The target is a Holliday junction resolvase from bacteria, an enzyme that cuts the four-way DNA junctions formed when two duplexes exchange strands. The binder is a minibinder of 87 residues folded into helices. The structures and the binding effects described here are all computed estimates, and only experiments could confirm them.

Target sequence: MANPQKSKGDNYERELATYLNEQVFGEEQCQRAPLSGGGKSGIVIAGGADLVGTPDVFIEAKRVERLNVRDAMRQAERNIDRSSTSDVPVVITRRNREATGDSLVVMRMKDWKKLYKQFLLFNGKIKDEPHVVSR

Starting binder sequence: QRLSDEDVALLRRYFRALARAQGISEEIIDKYVKDFSGSPEELKKIFKAFAKHIKSPKDQKDFKGQMKWFIRELLKGRSKKAAALLQ

Folding the sequences together gives this model.
Amino acid sequence: MANPQKSKGDNYERELATYLNEQVFGEEQCQRAPLSGGGKSGIVIAGGADLVGTPDVFIEAKRVERLNVRDAMRQAERNIDRSSTSDVPVVITRRNREATGDSLVVMRMKDWKKLYKQFLLFNGKIKDEPHVVSR
Amino acid sequence: QRLSDEDVALLRRYFRALARAQGISEEIIDKYVKDFSGSPEELKKIFKAFAKHIKSPKDQKDFKGQMKWFIRELLKGRSKKAAALLQ
Repeated sequence: MANPQKSKGDNYERELATYLNEQVFGEEQCQRAPLSGGGKSGIVIAGGADLVGTPDVFIEAKRVERLNVRDAMRQAERNIDRSSTSDVPVVITRRNREATGDSLVVMRMKDWKKLYKQFLLFNGKIKDEPHVVSR
Repeated sequence: QRLSDEDVALLRRYFRALARAQGISEEIIDKYVKDFSGSPEELKKIFKAFAKHIKSPKDQKDFKGQMKWFIRELLKGRSKKAAALLQ
């Protein structure tokens, strides 16, 4: 039968998948990673990510009252190193009694800046000048 | 768009792993997976049969999404990536 702590984490993963499918993808594209425990089968899917179907990001989901953000980021980065992917590590966290959309998203600045730039380019707030790194 | 023999073998391994994690008996798993050849008709049967044996509605929905996701990866030609995921 379900372990209460495992069920709580599983429920947050389902909650996030529903949120992203509804608010970002517009269809049922992402879901909880299969075999996320890795236990009996010894098989690890998606390099240990908590969700699959999330292009270019590796999601670590944490439903906890107090999060060590640096440890969580390192955990995601270690898993990415093992899987040899170029996905961006993203930690998503909330506490009890918070709305899904009020979850905090933790990223390295080097990754976040790329998203912010593309957002501004898409909305016409900046112009993409020719890249001026040596010829 | 076609599943190769290698993809079918990966899918059999994946189906067995998912089904075992849900507590589905080896008897049921073998009935549907042992001779699975990758046809759409067989996929629909596996999908329905395994979902029917899953107790929790939440687990059933997870199972459906996880099966669909892996099939999508194979159909997009990501067999090497999919094989690595099963390691």

The site on the target is mostly loop. One stretch runs from Glu28 to Leu35, a second from Gly39 to Ala46, and Val52 and Gly53 lie close by. A helix adds Asn11 and Arg14. The surface is therefore mixed: Arg14 and Arg32 are positively charged, Glu28 is negative, and Pro34, Leu35, Ile43, Ile45 and Val52 are greasy.

The starting binder meets this site mainly with two helices. On helix 1, Tyr14, Ala17 and Leu18 lie against Pro34, Leu35 and Ile43. On helix 4, Asp59 and Asp62 form salt bridges with Arg14, and Asp62 also pairs with Arg32. Lys58 hydrogen-bonds to Asn11, Gln66 and Arg72 hydrogen-bond to the backbone of Arg32 and Gln29, and Trp69 covers Gln31, Pro34 and Val52. On helix 5, Leu85 touches Ile45 and Ala46.

The first step combines p.Tyr14Phe + p.Asp62Thr + p.Leu86Met. In terms of binding the target, this set presumably makes the binder inferior to the best design so far, which stays unchanged. Tyr14 had rested on Pro34, Asp62 had paired with Arg14 and Arg32, and Leu86 had only grazed Ile43. The variant's placement is too uncertain to read new contacts. A likely factor is that threonine carries no charge to offer the two arginines.

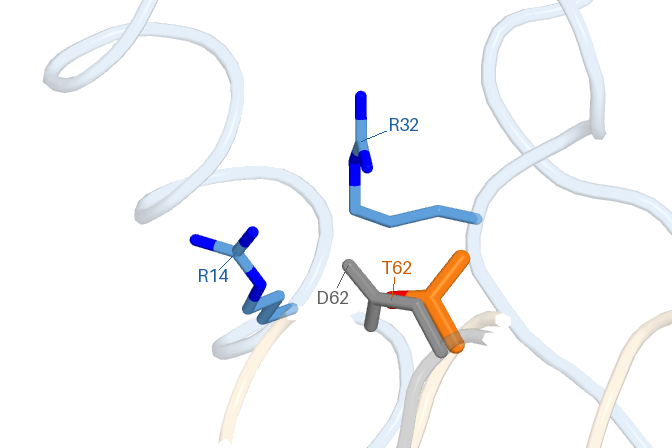
Binder swap p.Asp62Thr beside target residues Arg14 and Arg32 (blue), with the old side chain in gray and the new one in orange, the variant being laid onto the earlier design's pose. Here and below, any dashes link polar atoms that lie close in one sampled model; a bond that most other predictions lack is treated as absent in the text.

The next step brings p.Ala21Pro + p.Lys58Gln + p.Trp69Phe + p.Arg72Tyr. With these swaps, the binder is predicted to grip the target worse, and none is kept. Ala21 lay at the edge of Leu35, Lys58 bonded to Asn11, Trp69 covered Gln31, Pro34 and Val52, and Arg72 held the backbone of Gln29. Again the model gives no dependable pose. Proline fits poorly inside a helix, which may contribute, but the four effects cannot be separated.

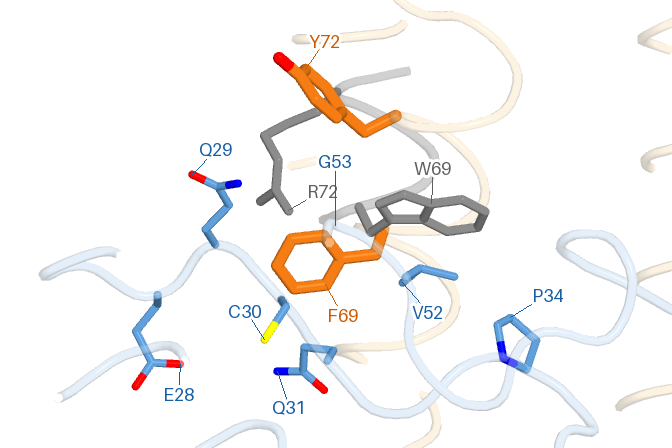
Binder swaps p.Trp69Phe and p.Arg72Tyr near target residues Glu28, Gln29, Gln31, Pro34 and Val52.

Then come p.Tyr14Phe + p.Ala21Glu, both on helix 1. For this variant, the predicted binding affinity improves, and both swaps are carried forward. Phe14 keeps Pro34 and adds Ile45, while Glu21 lies more fully against Leu35 than the small alanine did. Phenylalanine lacks tyrosine's hydroxyl, which probably suits these greasy neighbors. The same swap at 14 sat in the weaker first set, so it is evidently not harmful in every company.

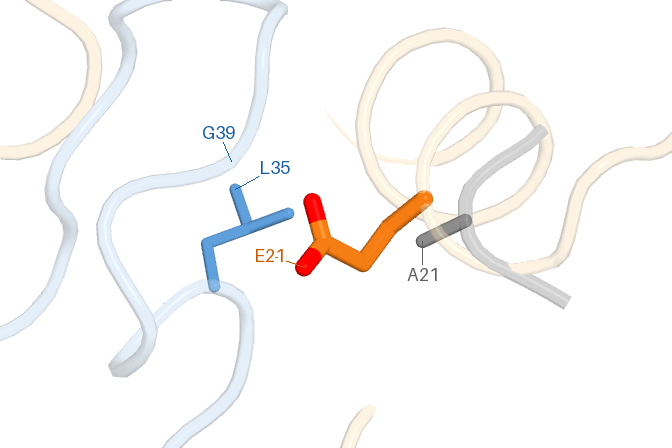
Binder swap p.Ala21Glu next to target residues Leu35 and Gly39.

The following step makes four swaps: p.Arg12Gln + p.Asp35Lys + p.Lys68Arg + p.Leu85Glu. When they are modeled together, the complex with the target is strongly stabilized, and all four join the best design so far. Positions 12 and 35 have no steady contact before or after. Arg68 now reaches the edge of Glu28 and Gln31, whereas Leu85 gives up Ile45 and Ala46 for a light touch of Glu85 on Val44. Arginine near the acidic Glu28 is a plausible help, though the contacts do not account for so large a gain.

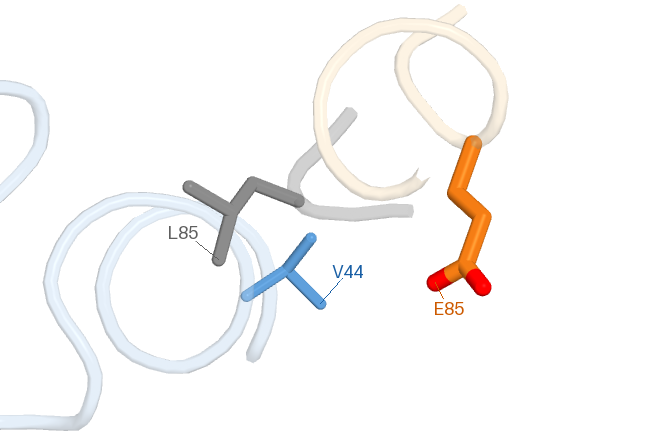
Binder swap p.Leu85Glu beside target residue Val44, with the old binder laid onto the new pose.

On that background, p.Asp62Glu + p.Glu85Trp + p.Leu86Glu are tried. In terms of binding the target, they presumably make the binder inferior to the best design so far, and they are dropped. Glu62 keeps both salt bridges, to Arg14 and Arg32. Trp85 moves onto Ile43, and residue 86 trades Ser41 and Ile45 for Gly42, which it also meets backbone to backbone. Lys61 gains a salt bridge with Glu28, but Lys58 loses its hydrogen bond to Asn11. That loss may matter; otherwise the contacts do not explain the result.

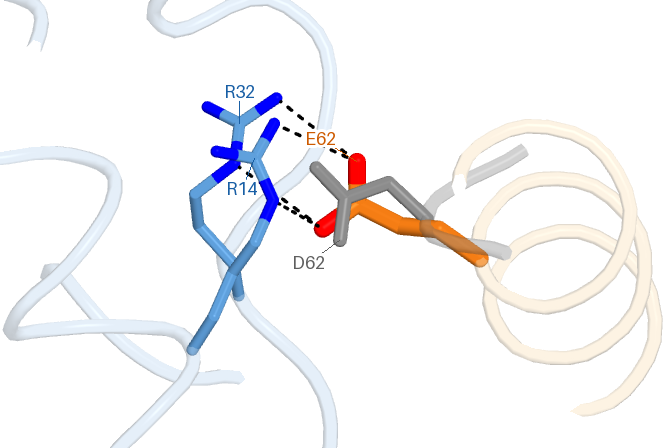
Binder swap p.Asp62Glu facing target residues Arg14 and Arg32.

The next set is p.Asp62Asn + p.Gly65Pro + p.Leu86Phe. With it, the binder is predicted to grip the target far worse, so the earlier residues remain. Asp62 had its two arginine partners, the backbone of Gly65 hydrogen-bonded to Gln31, and Leu86 touched Ser41 and Ile45. No trustworthy pose replaces them. Proline has no backbone N–H and disfavors a helix interior, so it is a reasonable suspect alongside the lost charge at 62.

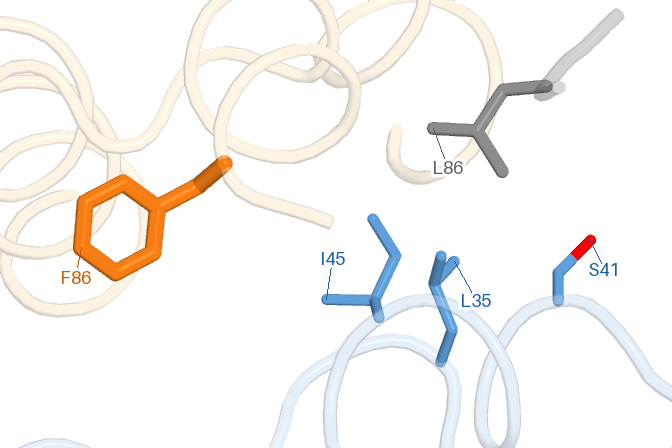
Binder swap p.Leu86Phe near target residues Leu35, Ser41 and Ile45, with the variant laid onto the earlier design's pose.

Next, p.Ala17Asp + p.Glu85Gln are introduced. For this variant, the predicted binding affinity declines sharply, and neither is kept. Asp17 still touches Leu35 and even gains hydrogen bonds to Ser41, both side chain and backbone. Gln85 loses Val44, however, and Lys58 lets go of Asn11. A charged group placed against greasy Leu35 is probably costly, and the new hydrogen bonds evidently do not make up the difference.

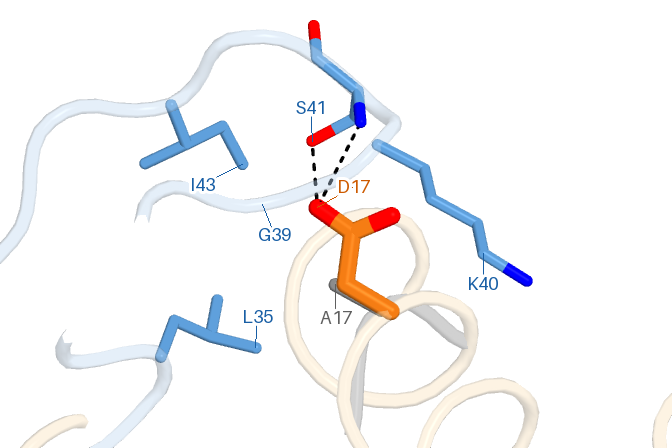
Binder swap p.Ala17Asp among target residues Leu35, Ser41 and Ile43.

Helix 4 is then altered at three places: p.Asp62Tyr + p.Gln66Asn + p.Trp69Met. When this set is modeled, the complex with the target is strongly destabilized, and the best design so far stands. The originals paired with Arg14 and Arg32, bonded to the backbone of Arg32 while resting on Pro34, and covered Gln31, Pro34, Ile45 and Val52. The new pose is unreliable. Losing the negative charge at 62 is a likely contributor, with shares for the other two unresolved.

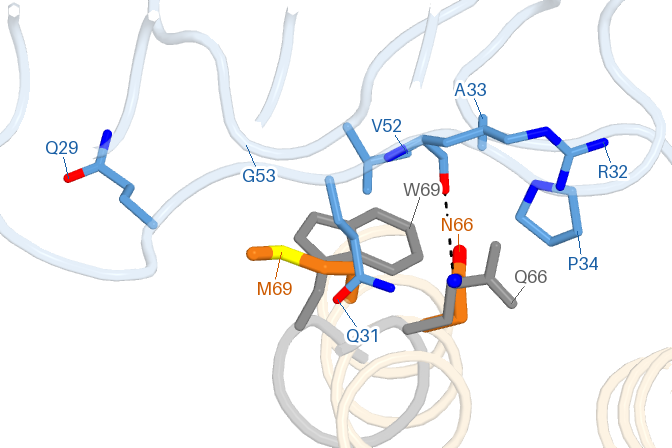
Binder swaps p.Gln66Asn and p.Trp69Met near target residues Gln31, Arg32, Pro34 and Val52.

Four swaps follow: p.Lys58Tyr + p.Asp59Ser + p.Asp62Glu + p.Glu85Asp. In terms of binding the target, they presumably make the binder far inferior to the best design so far, and they are set aside. Tyr58 still lies on Arg14 but no longer bonds to Asn11. Ser59 only skims Arg14, where Asp59 formed a salt bridge. Glu62 keeps its pairs with both arginines, and Asp85 still brushes Val44. The missing charge at 59 is the plainest likely cost.

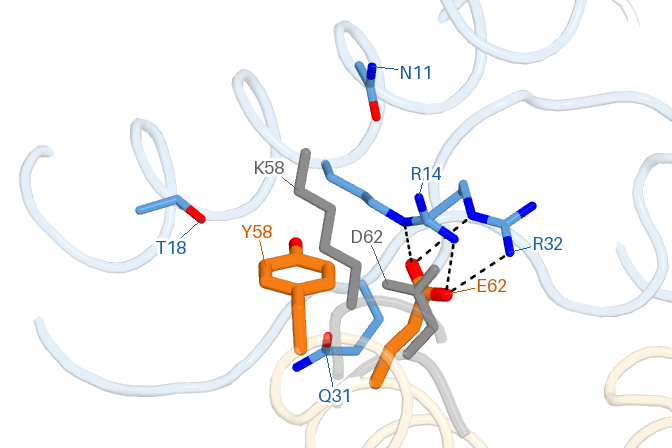
Binder swaps p.Lys58Tyr and p.Asp62Glu around target residues Asn11, Arg14 and Arg32.

The next pair is p.Ala17Pro + p.Trp69Phe. With it, the binder is predicted to grip the target far worse, and both swaps are discarded. Ala17 had touched Leu35, and Trp69 had spanned Gln31, Pro34, Ile45 and Val52. The model finds no firm placement for the variant. Proline within helix 1 may disturb the helix, and phenylalanine is smaller than tryptophan, so either could contribute.

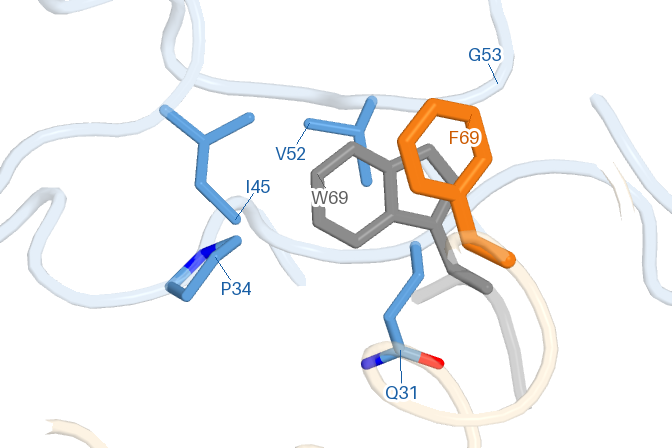
Binder swap p.Trp69Phe against target residues Gln31, Pro34, Ile45 and Val52.

Now p.Asp62Arg + p.Gln66Met + p.Glu85Gly are combined. For this variant, the predicted binding affinity declines greatly, and the best design so far is unchanged. Asp62 had bridged Arg14 and Arg32, Gln66 had held the backbone of Arg32, and Glu85 had lightly met Val44. Their replacements have no reliable modeled contacts. Arginine at 62 would set positive charge near two positive residues, a probable source of repulsion.

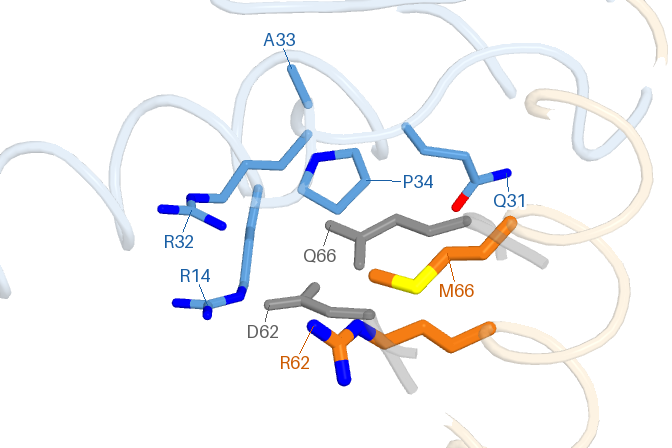
Binder swaps p.Asp62Arg and p.Gln66Met near target residues Arg14, Arg32 and Pro34.

A milder-looking set is p.Asp59Glu + p.Asp62Asn + p.Glu85Asp. When it is modeled, the complex with the target is strongly destabilized, and nothing is carried forward. Asp59 had a salt bridge with Arg14, Asp62 had bridges to Arg14 and Arg32, and Glu85 sat near Val44. The variant's pose is not dependable. Asparagine is close to aspartate in size but neutral, so lost charge at 62 is a sensible inference.

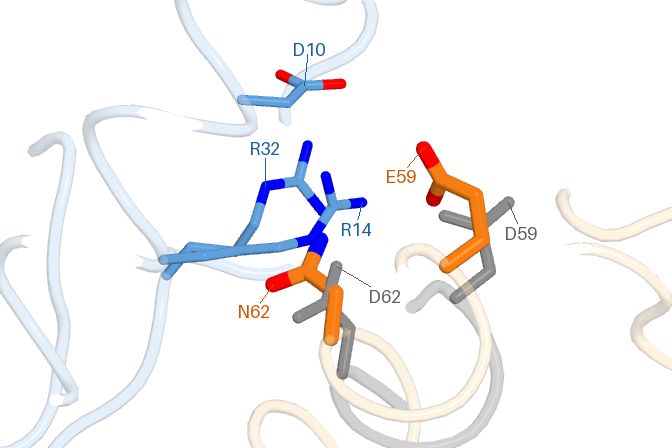
Binder swaps p.Asp59Glu and p.Asp62Asn near target residues Arg14 and Arg32, with the variant laid onto the earlier design's pose.

The next step pairs p.Glu21Tyr + p.Glu85Leu. In terms of binding the target, it presumably makes the binder far inferior to the best design so far, and both glutamates stay. Tyr21 keeps Leu35 and gains a hydrogen bond to the backbone of Ser36, while Leu85 settles on Ala46. Meanwhile the unchanged Leu18 loses both Pro34 and Leu35. That lost greasy contact is the likeliest visible cost.

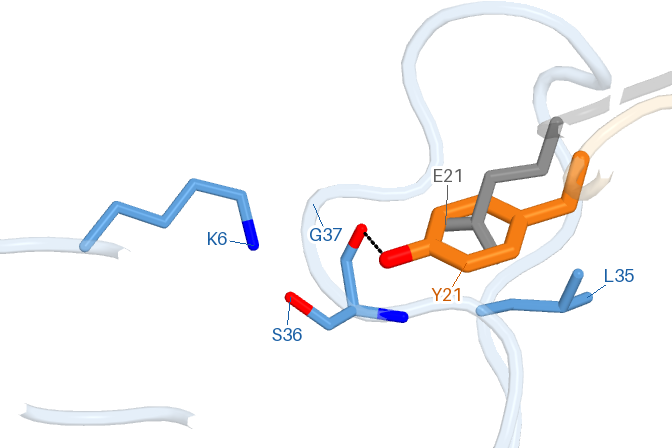
Binder swap p.Glu21Tyr beside target residues Leu35 and Ser36.

Then p.Leu18Ile + p.Lys58Leu + p.Arg68Gln + p.Glu85Val are tested. With them, the binder is predicted to grip the target worse, and they are not adopted. Ile18 keeps Pro34 and Leu35. Leu58 stays on Arg14 but cannot hydrogen-bond to Asn11 through its side chain, Gln68 loses Glu28 and Gln31, and Val85 loses Val44. Phe14 and Trp69 also come away from Ile45. The loss of polar and charged groups probably weighs more than the change at 18.

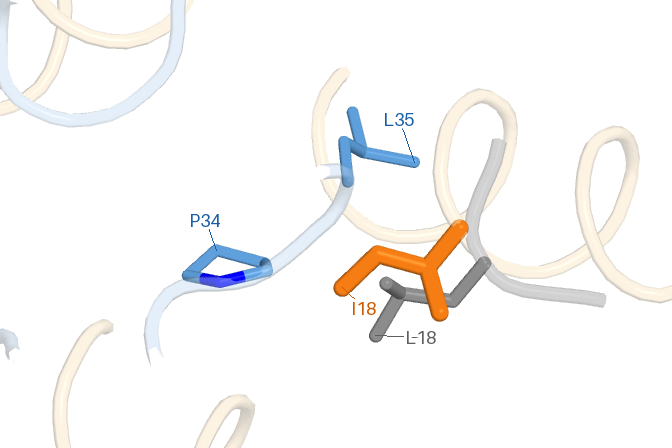
Binder swap p.Leu18Ile against target residues Pro34 and Leu35.

Next come p.Ala17Leu + p.Glu41Ala + p.Lys64Gln. For this variant, the predicted binding affinity improves, and all three swaps are carried forward. Leu17 keeps Leu35 and adds Ile43, as a larger greasy side chain plausibly would. Positions 41 and 64 make no steady contact before or after. Elsewhere, Arg72 gains a salt bridge with Glu28, while Phe14 gives up Ile45.

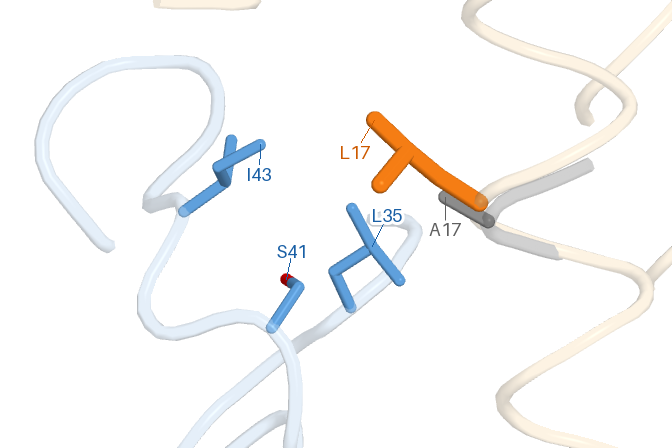
Binder swap p.Ala17Leu near target residues Leu35, Ser41 and Ile43.

On the new background, p.Leu17Ile + p.Glu85Lys + p.Leu86Tyr are tried. When they are modeled, the complex with the target is strongly destabilized, and the swaps are rejected. Ile17 keeps Ile43 but loses Leu35. Glu85 had hydrogen-bonded to the backbone of Ala46; Lys85 merely lies near Ala46 and Gly47. Tyr86 and Phe14 both reach Ile45, apparently without compensating. The lost hydrogen bond at 85 is one likely cost, and the different shape at 17 may be another.

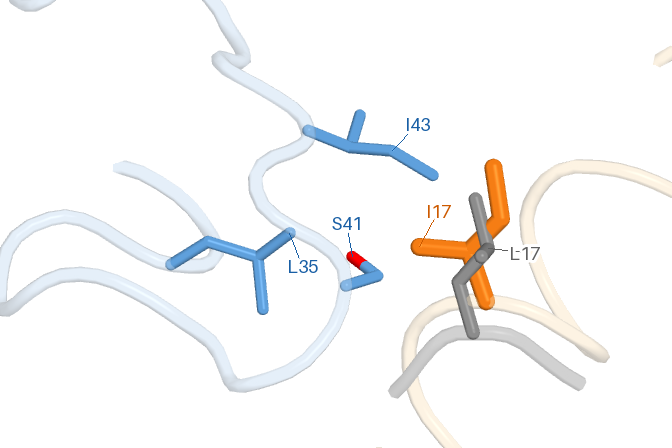
Binder swap p.Leu17Ile beside target residues Leu35 and Ile43.

Another set joins p.Glu21Phe + p.Lys61Glu + p.Asp62Ser. In terms of binding the target, it presumably makes the binder far inferior to the best design so far, which is retained. Glu21 had rested on Leu35 and hydrogen-bonded to the backbone of Lys40, Lys61 had no steady contact, and Asp62 had its two arginines. The new pose is unclear. Phenylalanine and serine both remove negative charge, a probable handicap at 62 especially.

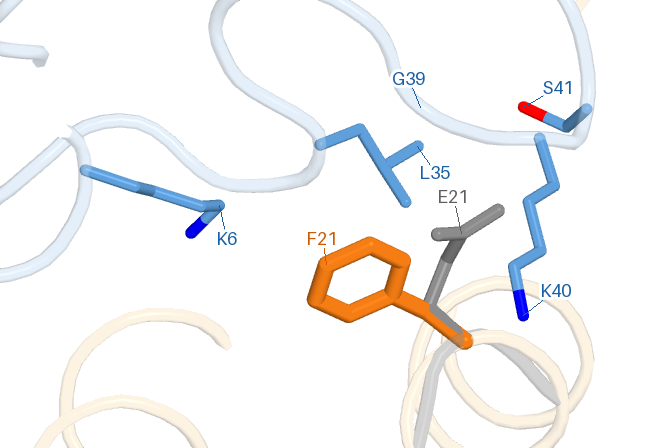
Binder swap p.Glu21Phe near target residues Leu35 and Lys40, with the variant laid onto the earlier design's pose.

The last step combines p.Lys58Glu + p.Gly65Ala + p.Arg68Ala + p.Glu85Lys. With these swaps, the binder is predicted to grip the target far worse, and none is kept. Glu58 still touches Arg14 but loses Asn11, and Ala65 rests on Gln31. Ala68 loses the salt bridge with Glu28, as does the unchanged Arg72. Lys85 exchanges its bond to the backbone of Ala46 for contact with Val44, and Leu17 leaves Ile43. Weakened charge pairing with Glu28 is a likely part of the decline.

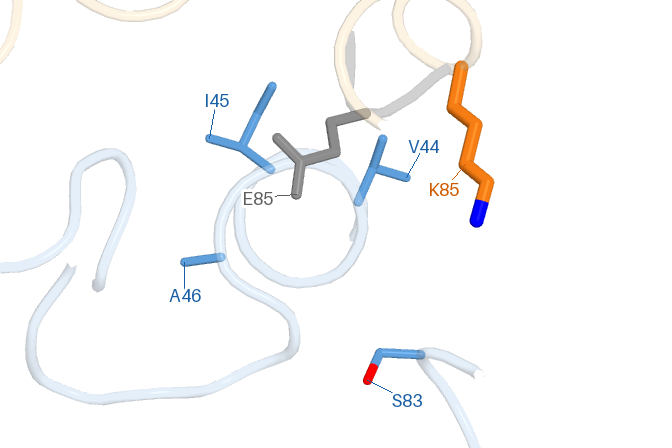
Binder swap p.Glu85Lys near target residues Val44, Ile45 and Ala46.

The overall best is therefore the design that gained p.Ala17Leu + p.Glu41Ala + p.Lys64Gln, built on the two earlier improved sets. It is predicted to bind far better than the starting design.

Final binder sequence: QRLSDEDVALLQRFFRLLAREQGISEEIIDKYVKKFSGSPAELKKIFKAFAKHIKSPKDQKDFQGQMRWFIRELLKGRSKKAAAELQ

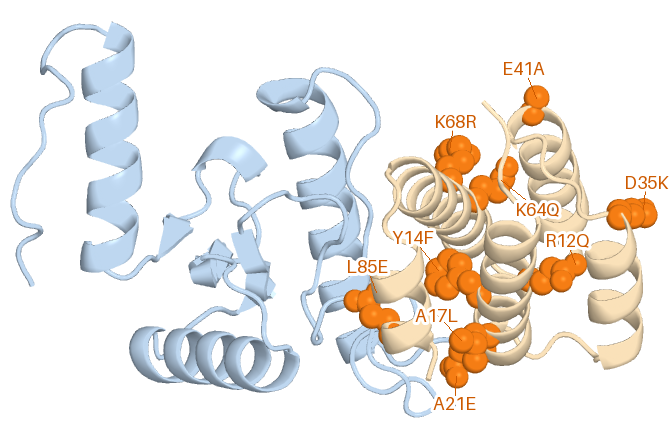
The whole final complex, with the target in pale blue, the binder in pale orange, and the side chains that differ from the start as orange spheres.

What the predictions favor is a binder that matches each part of this mixed surface in kind. Toward Arg14 and Arg32, they favor negative charge at 59 and 62. Every set that changes Asp62 falls short, even those with glutamate, which keeps the salt bridges, so aspartate is the safer choice although no swap there was tested alone. Lys58 is best left to hold Asn11; glutamine, tyrosine, leucine and glutamate all appear only in weaker sets.

Toward Glu28, arginine at 68 and 72 is favored. Toward Pro34, Leu35 and Ile43, helix 1 does well with phenylalanine at 14 and leucine at 17 and 18. At 17, aspartate, proline and isoleucine all sit in much weaker sets. Trp69 gives broad cover over Pro34, Ile45 and Val52, and neither phenylalanine nor methionine appears in a set that matches it. Gln66 is worth keeping for the backbone of Arg32.

Glutamate suits 21 and 85, where the final model has it bonding to the backbone of Lys40 and Ala46. The alternatives tried after it was in place all belong to losing sets. The main things to avoid are proline within the contacting helices, positive or neutral residues at 62, and loss of the arginines facing Glu28. Because nearly all these swaps came in groups, each lesson is a preference to test, not a settled rule.